User: The target is a PadR family transcriptional regulator from Thermotoga: MRFRGGRGIHGWWLASVLLLLIAEEPSHGYELAEKLSDFGIEVPGIGHMGNIYRVLASLEEGGLVQTEWDTSVSPPRKVYRITPRGKMYLRETLKNLEEMKERIEMLERRIKKALQE

The starting minibinder has 94 residues: QGYPEPFESEEDARDFAPFILINAKDLVRKLGFSYEQAASTLSGEIAQLNPESFKLFMKFLKERIREEGEEDLLKVAEEIRKQVERAHEERAAQ

This is the structural model for those sequences.
């Protein structure tokens, strides 16, 4: 089973969260790592960034984000911006979340009914 | 503060290499940075790795560079090594 307490979550969820954060505001990698805590993803240091950086690289290679270097700061920082393809991915994520919500609601109703005396 | 901890796994170190390689390619190929300038841009974050994790990362970075045929970027990797080792030495002295 793929869902194991938020750890070992496949790239789908992490990719969707990262794309959302980039869509909300063009961001560099360090800012994104900080914002992941809002979704329960803990990144205490660089040794924990490997998977995050792998997903970011995949999003860039796949055309879901585009990047530019901000050279107005030293050292320069890479800024991620969402693309139309990335927005399409977020729309599919939303559809999947709506379907999951329906399944969760059904489970909740059936448990409540089963526990009524 | 940076964490002097190892990667959680060898896979984390392996995952970091393609991210650094893409950025090195951008800096050298698109922005026209020298190998030293590209290394300087990338080394601050990498220097947060402890020496053992850094050695493991450098192994995977060089492997990835060769796999993609980007062999001139081995010069960026060598500059990263020099700058990160200097940063580690400075940290130990403080």
């Amino acid at each position: 089973m793929r869902f194991r307490g938020g750890r070992g979550i496949h790239g789908w969820w992490l990719a969707s969260v990262l794309l959302l954060l980039i869509a909300e505001e063009p961001s560099h990698g360090y800012e994104l790592a900080e914002k992941l805590s809002d979704f329960g993803i803990e990144v205490p240091g660089i040794g924990h960034m490997g998977n995050i950086y792998r997903v970011l690289a995949s999003l860039e290679e796949g055309g879901l984000v585009q990047t530019e270097w901000d050279t107005s700061v030293s050292p320069p920082r890479k800024v991620y911006r969402i693309t139309p393809r990335g927005k399409m991915y977020l729309r599919e994520t939303l559809k999947n979340l709506e379907e999951m919500k329906e399944r969760i609601e059904m489970l909740e109703r059936r448990i409540k009914k089963a526990l009524q005396e | 503060q940076g964490y002097p901890e190892p990667f959680e796994s060898e896979e984390d170190a392996r995952d970091f290499a393609p991210f650094i390689l893409i950025n090195a390619k951008d800096l050298v190929r698109k922005l026209g940075f020298s190998y030293e300038q590209a290394a300087s841009t990338l080394s601050g974050e990498i220097a947060q790795l402890n020496p053992e994790s850094f050695k493991l990362f450098m192994k995977f970075l060089k492997e990835r560079i060769r796999e993609e045929g980007e062999e001139d970027l081995l010069k960026v990797a060598e500059e990263i090594r020099k700058q990160v080792e200097r940063a580690h030495e400075e940290r130990a002295a403080q």

Where do they meet?

Expert: The binder's first two helices cover target Ile46, Tyr53, Trp69 and Pro76, with salt bridges to target Arg54 and Lys78. Residues belong to the binder unless marked as the target's. Every structure and effect on binding here is computed, not measured in a laboratory.

User: How does the first step, Pro6 to Ser with Glu68 to Leu, rank against the parent, meaning the best design so far?

Expert: About level in predicted binding, so the parent stays. Ser6, in the opening loop, only grazes target Gly47, and position 68 in helix 3 has no steady target contact either way.

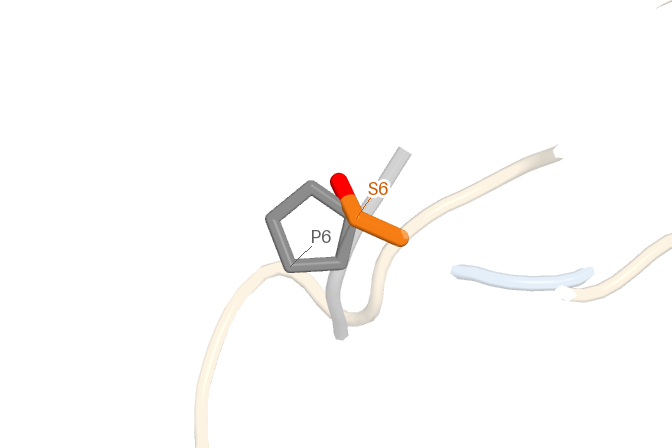
Pro6 to Ser, with the old side chain gray and the new orange; target residues, blue in close-ups, are too distant to appear here. Each close-up shows one of several predicted models, with close polar atoms joined by dashes; some don't hold up in repeat predictions, and the text doesn't count them.

User: Is Asp15 to Glu with Glu45 to Trp an improvement?

Expert: No, a predicted step backward. In helix 1, Glu15 keeps the salt bridge to target Arg54 but leaves target Gly50. In helix 2, Trp45 rests on target Tyr30, giving up glutamate's packing on target Ile46 and Tyr53 and its hydrogen bond to the latter.

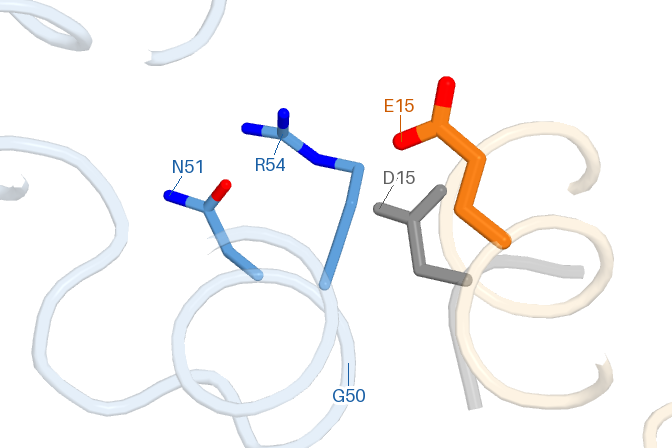
Asp15 to Glu, with target Gly50, Asn51 and Arg54.

User: What do Phe16 to Val and Phe19 to Asn do to affinity?

Expert: Predicted affinity decreases. Both smaller helix 1 residues still touch target Tyr53, but position 16 trades target Ile46 for target Gly50. Asp26 also loses its salt bridge to target Lys78.

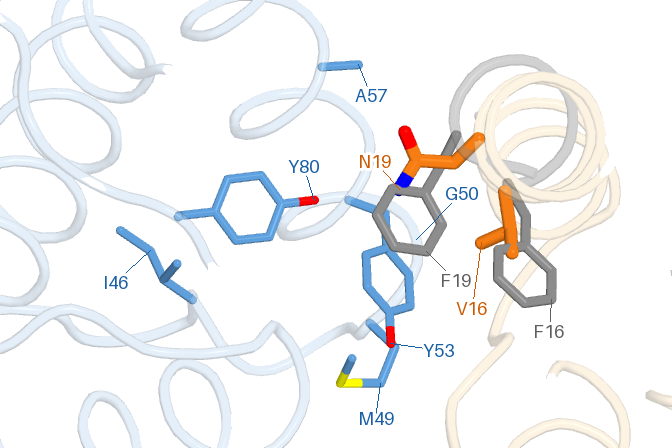
Phe16 to Val and Phe19 to Asn, with target Ile46, Gly50 and Tyr53.

User: Is Pro18 to Ala likely to hurt or help?

Expert: It is predicted to help, and joins the parent. Neither residue steadily contacts the target, but Asp12 gains a hydrogen bond to the backbone of target Asn51, and Asp26 escapes the like charge of target Glu60. Removing proline may let helix 1 settle better.

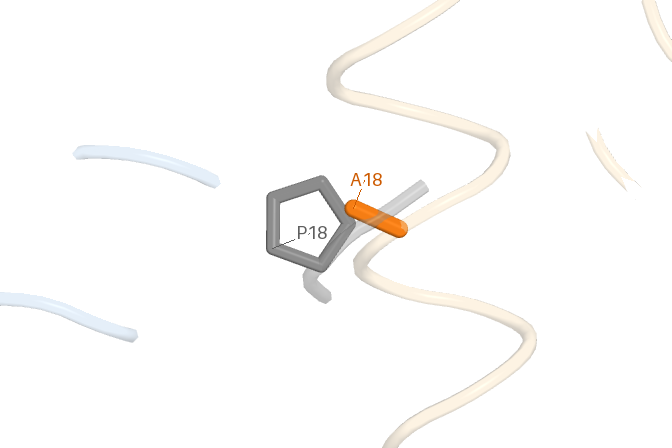
Pro18 to Ala, with no target residue near enough to draw.

User: Is complex formation favoured or disfavoured by Glu8 to Lys with Phe33 to Ile?

Expert: Strongly disfavoured in the prediction. Loop position 8 stays against target His48 but loses its backbone hydrogen bond to target Gly47. In the next loop, Ile33 merely brushes target Pro76, which may prefer phenylalanine's flat ring.

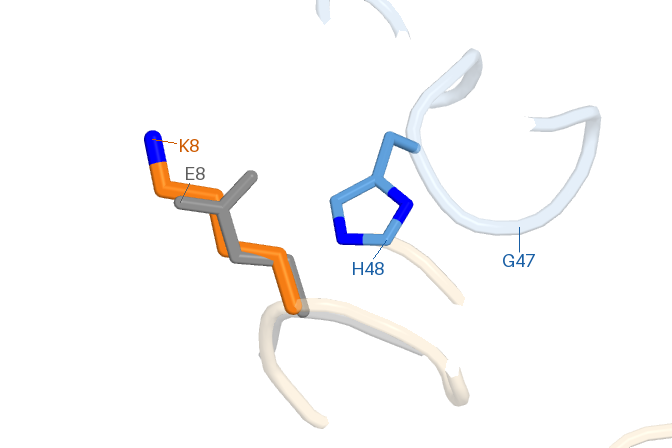
Glu8 to Lys, with target Gly47 and His48.

User: Where does Phe7 to Tyr with Leu31 to Phe rank?

Expert: Below the parent in predicted binding. Loop position 7 loses its contact with target Gly47. Phe31 still meets target Trp69, but Asp26 loses both that ring and its bridge to target Lys78, perhaps through crowding.

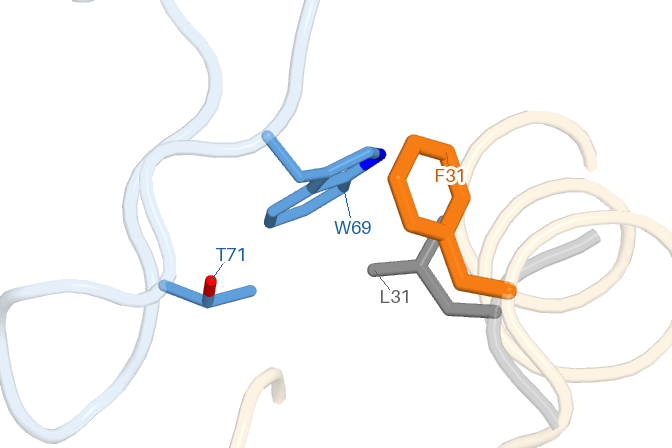
Leu31 to Phe, with target Trp69 and Thr71.

User: Does Phe16 to His improve on the parent?

Expert: No, predicted binding is roughly equal, so Phe16 stays. Histidine lies against the same target residues, Ile46 and Tyr53, suggesting that either ring serves.

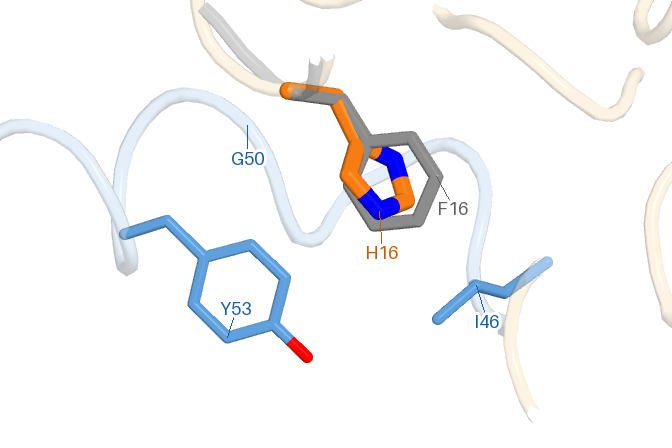
Phe16 to His, with target Ile46, Gly50 and Tyr53.

User: Evaluate the effect of Glu11 to Trp on affinity.

Expert: No discernible effect is predicted, and the parent stays. This helix 1 replacement exchanges a salt bridge with target Arg7 for packing against it. An aromatic face can suit arginine, which may compensate.

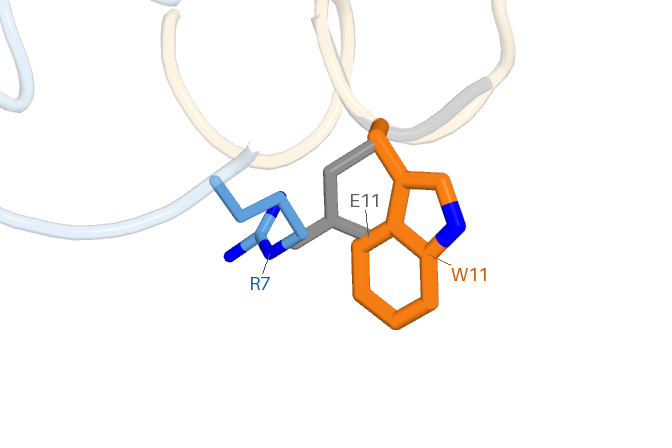
Glu11 to Trp, with target Arg7.

User: On the Ala18 parent, does Phe16 to Val with Phe19 to Asn hurt or help?

Expert: The pair is now predicted to help, and both are kept. Val16 holds target Ile46 this time and leaves target Tyr53, which Asn19 still touches. Only Pro18 to Ala separates the two attempts, so the smaller residues may depend on how helix 1 sits.

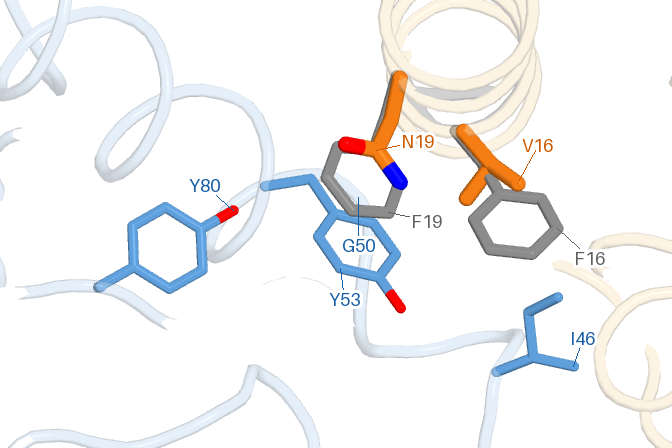
Phe16 to Val and Phe19 to Asn, with target Ile46, Tyr53 and Tyr80.

User: Does Arg86 to Lys favour or disfavour complex formation?

Expert: Neither, by prediction, so Arg86 remains. This helix 4 position keeps its charge and has no steady target contact with either side chain.

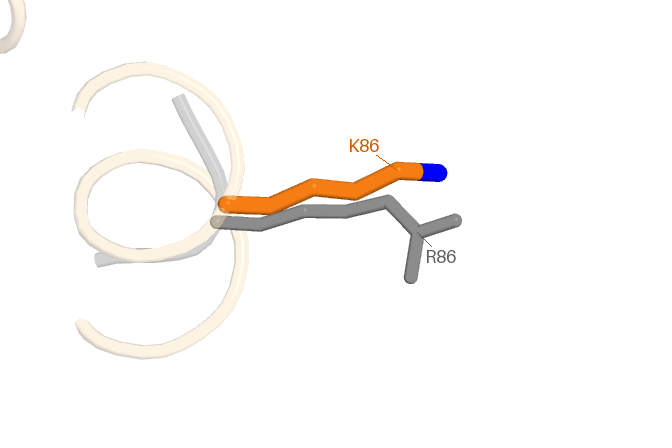
Arg86 to Lys, with no target residue near enough to draw.

User: How does Pro4 to Glu with Pro6 to Glu rank?

Expert: Above the parent in predicted binding, and both carry forward. The contacts do not explain why: in the opening loop, position 4 still has no steady partner and position 6 still skims target Gly47.

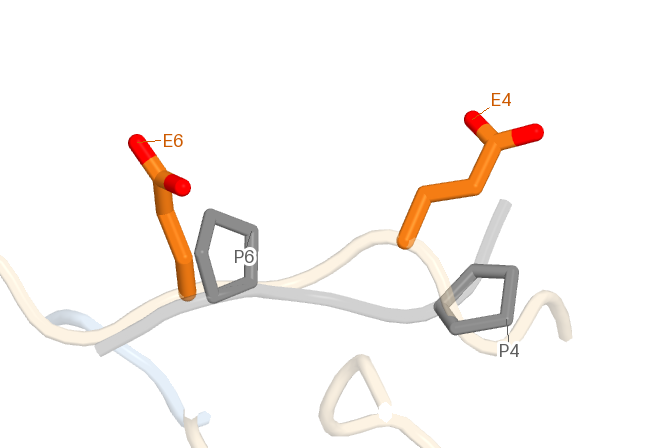
Pro4 to Glu and Pro6 to Glu, with no target residue near enough to draw.

User: Is Glu11 to Tyr with Asp12 to Arg an improvement?

Expert: No, a large predicted setback. Position 11 abandons its bridge to target Arg7 to lie against target Arg54. Arg12 presses on target Gly47, which aspartate only grazed. Losing two acids and adding a positive charge probably suits these target arginines poorly.

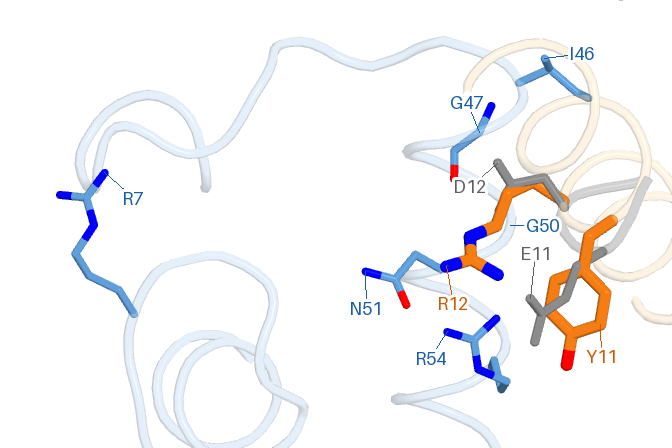
Glu11 to Tyr and Asp12 to Arg, with target Arg7, Gly47 and Arg54.

User: How do Asp12 to Trp and Leu31 to Met affect affinity?

Expert: Predicted affinity falls sharply. Trp12 turns light contact into packing on target Gly50 and Arg54, with a hydrogen bond to that glycine's backbone. However, Met31 leaves target Trp69, Glu11 loses its salt bridge, and Glu45 loses a hydrogen bond to target Tyr30. These losses may outweigh the gains.

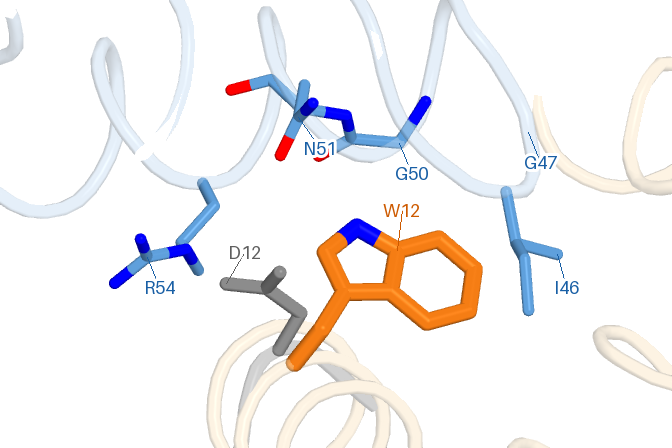
Asp12 to Trp, with the old binder laid onto the new pose beside target Gly50, Asn51 and Arg54.

User: Is Glu11 to Gly with Thr41 to Tyr likely to hurt or help?

Expert: It is predicted to hurt badly. Glycine cannot bridge to target Arg7 and may loosen helix 1. In helix 2, Tyr41 covers target Pro75 as well as Pro76, but nearby Glu45 loses its hydrogen bond to target Tyr30 and its packing on target Tyr53.

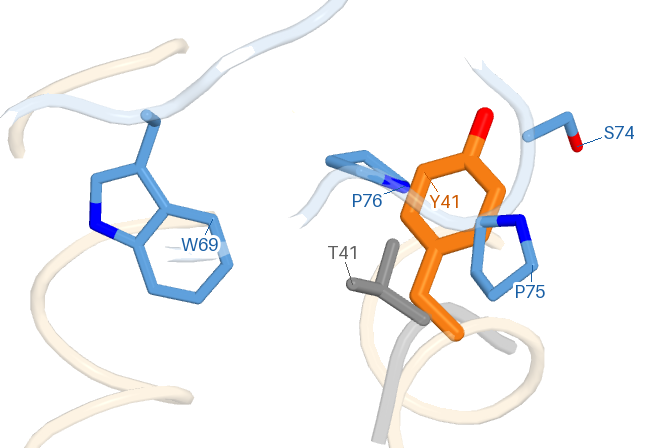
Thr41 to Tyr, with target Trp69, Pro75 and Pro76.

User: Is complex formation favoured or disfavoured by Thr41 to Val?

Expert: Neither, in the prediction, so Thr41 stays. Similarly shaped valine keeps the contact with target Pro76, suggesting that the hydroxyl matters little.

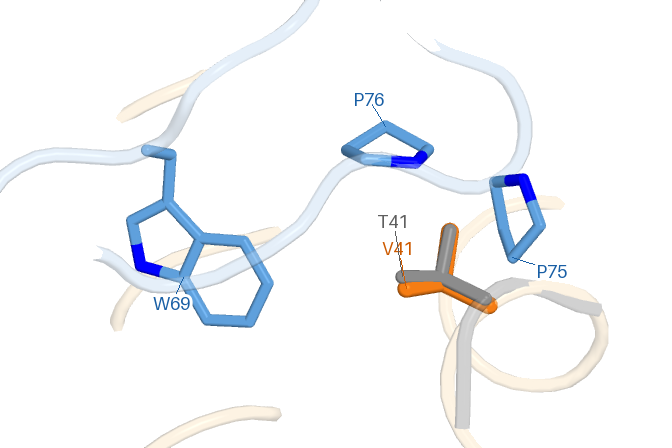
Thr41 to Val, with target Trp69, Pro75 and Pro76.

User: Where does Asp12 to Val with Glu45 to Arg rank?

Expert: Far below the parent in predicted binding. Position 12 still touches the target only lightly, while Glu11 loses its salt bridge. Arg45 stays against target Tyr30 but loses the hydrogen bonds to target Tyr30 and Tyr53, whose hydroxyls probably prefer a carboxylate acceptor.

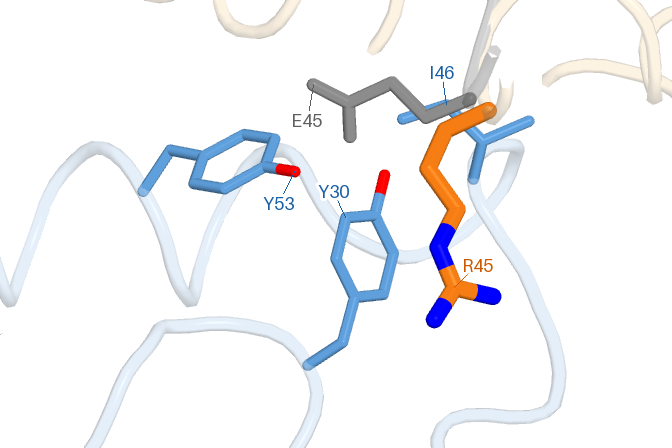
Glu45 to Arg, with target Tyr30, Ile46 and Tyr53.

User: Does Phe33 to Tyr with Leu49 to Ala improve on the parent?

Expert: No, predicted binding is weaker. Tyr33 preserves the contact with target Pro76, but loop residue Ala49 scarcely reaches target Ile46, where leucine packed. Glu11's salt bridge and Glu45's bond to target Tyr30 also disappear.

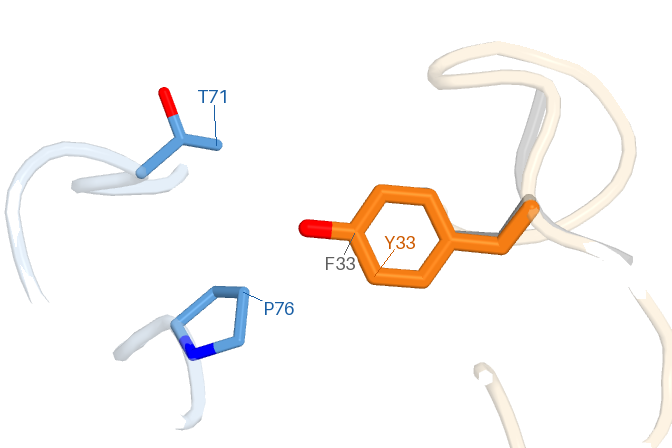
Phe33 to Tyr, with target Thr71 and Pro76.

User: Which design is best overall?

Expert: The one carrying Pro4 to Glu, Pro6 to Glu, Phe16 to Val, Pro18 to Ala and Phe19 to Asn. It is predicted to bind far better than the start, with a confidently modelled interface.

Its sequence is: QGYEEEFESEEDARDVAANILINAKDLVRKLGFSYEQAASTLSGEIAQLNPESFKLFMKFLKERIREEGEEDLLKVAEEIRKQVERAHEERAAQ

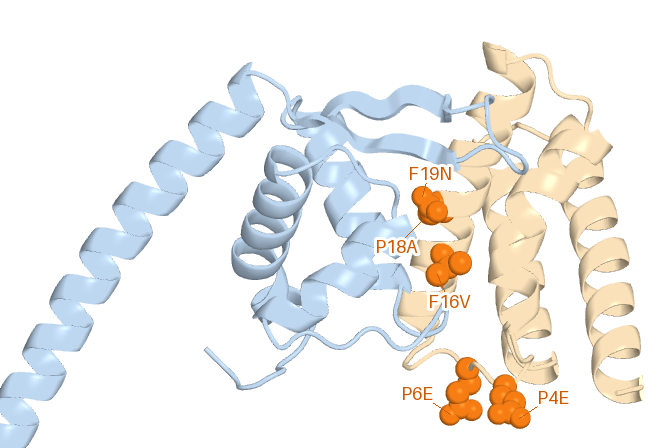
The final complex, with the target pale blue, the binder pale orange and side chains that differ from the start as orange spheres.

User: What does this target want from a binder?

Expert: The predictions favour acids facing its basic residues: Glu11, Asp15 and Asp26 pair with target Arg7, Arg54 and Lys78, although tryptophan is tolerated at 11. Glu45 supplies an acceptor for target Tyr30 and Tyr53.

They also favour nonpolar cover: Leu27 and Leu31 on target Trp69, Phe33 and a compact threonine or valine at 41 on target Pro76, and Val16 and Leu49 on target Ile46. Alanine is preferred to proline at 18, and the Val16 and Asn19 pair helps only with that alanine. Glutamates at 4 and 6 help as a pair, for unclear reasons.

The predictions discourage replacing Asp12 or Glu45, exchanging Leu31, enlarging Thr41 or shortening Leu49. Each of these warnings comes from paired replacements, so none is pinned on one residue alone.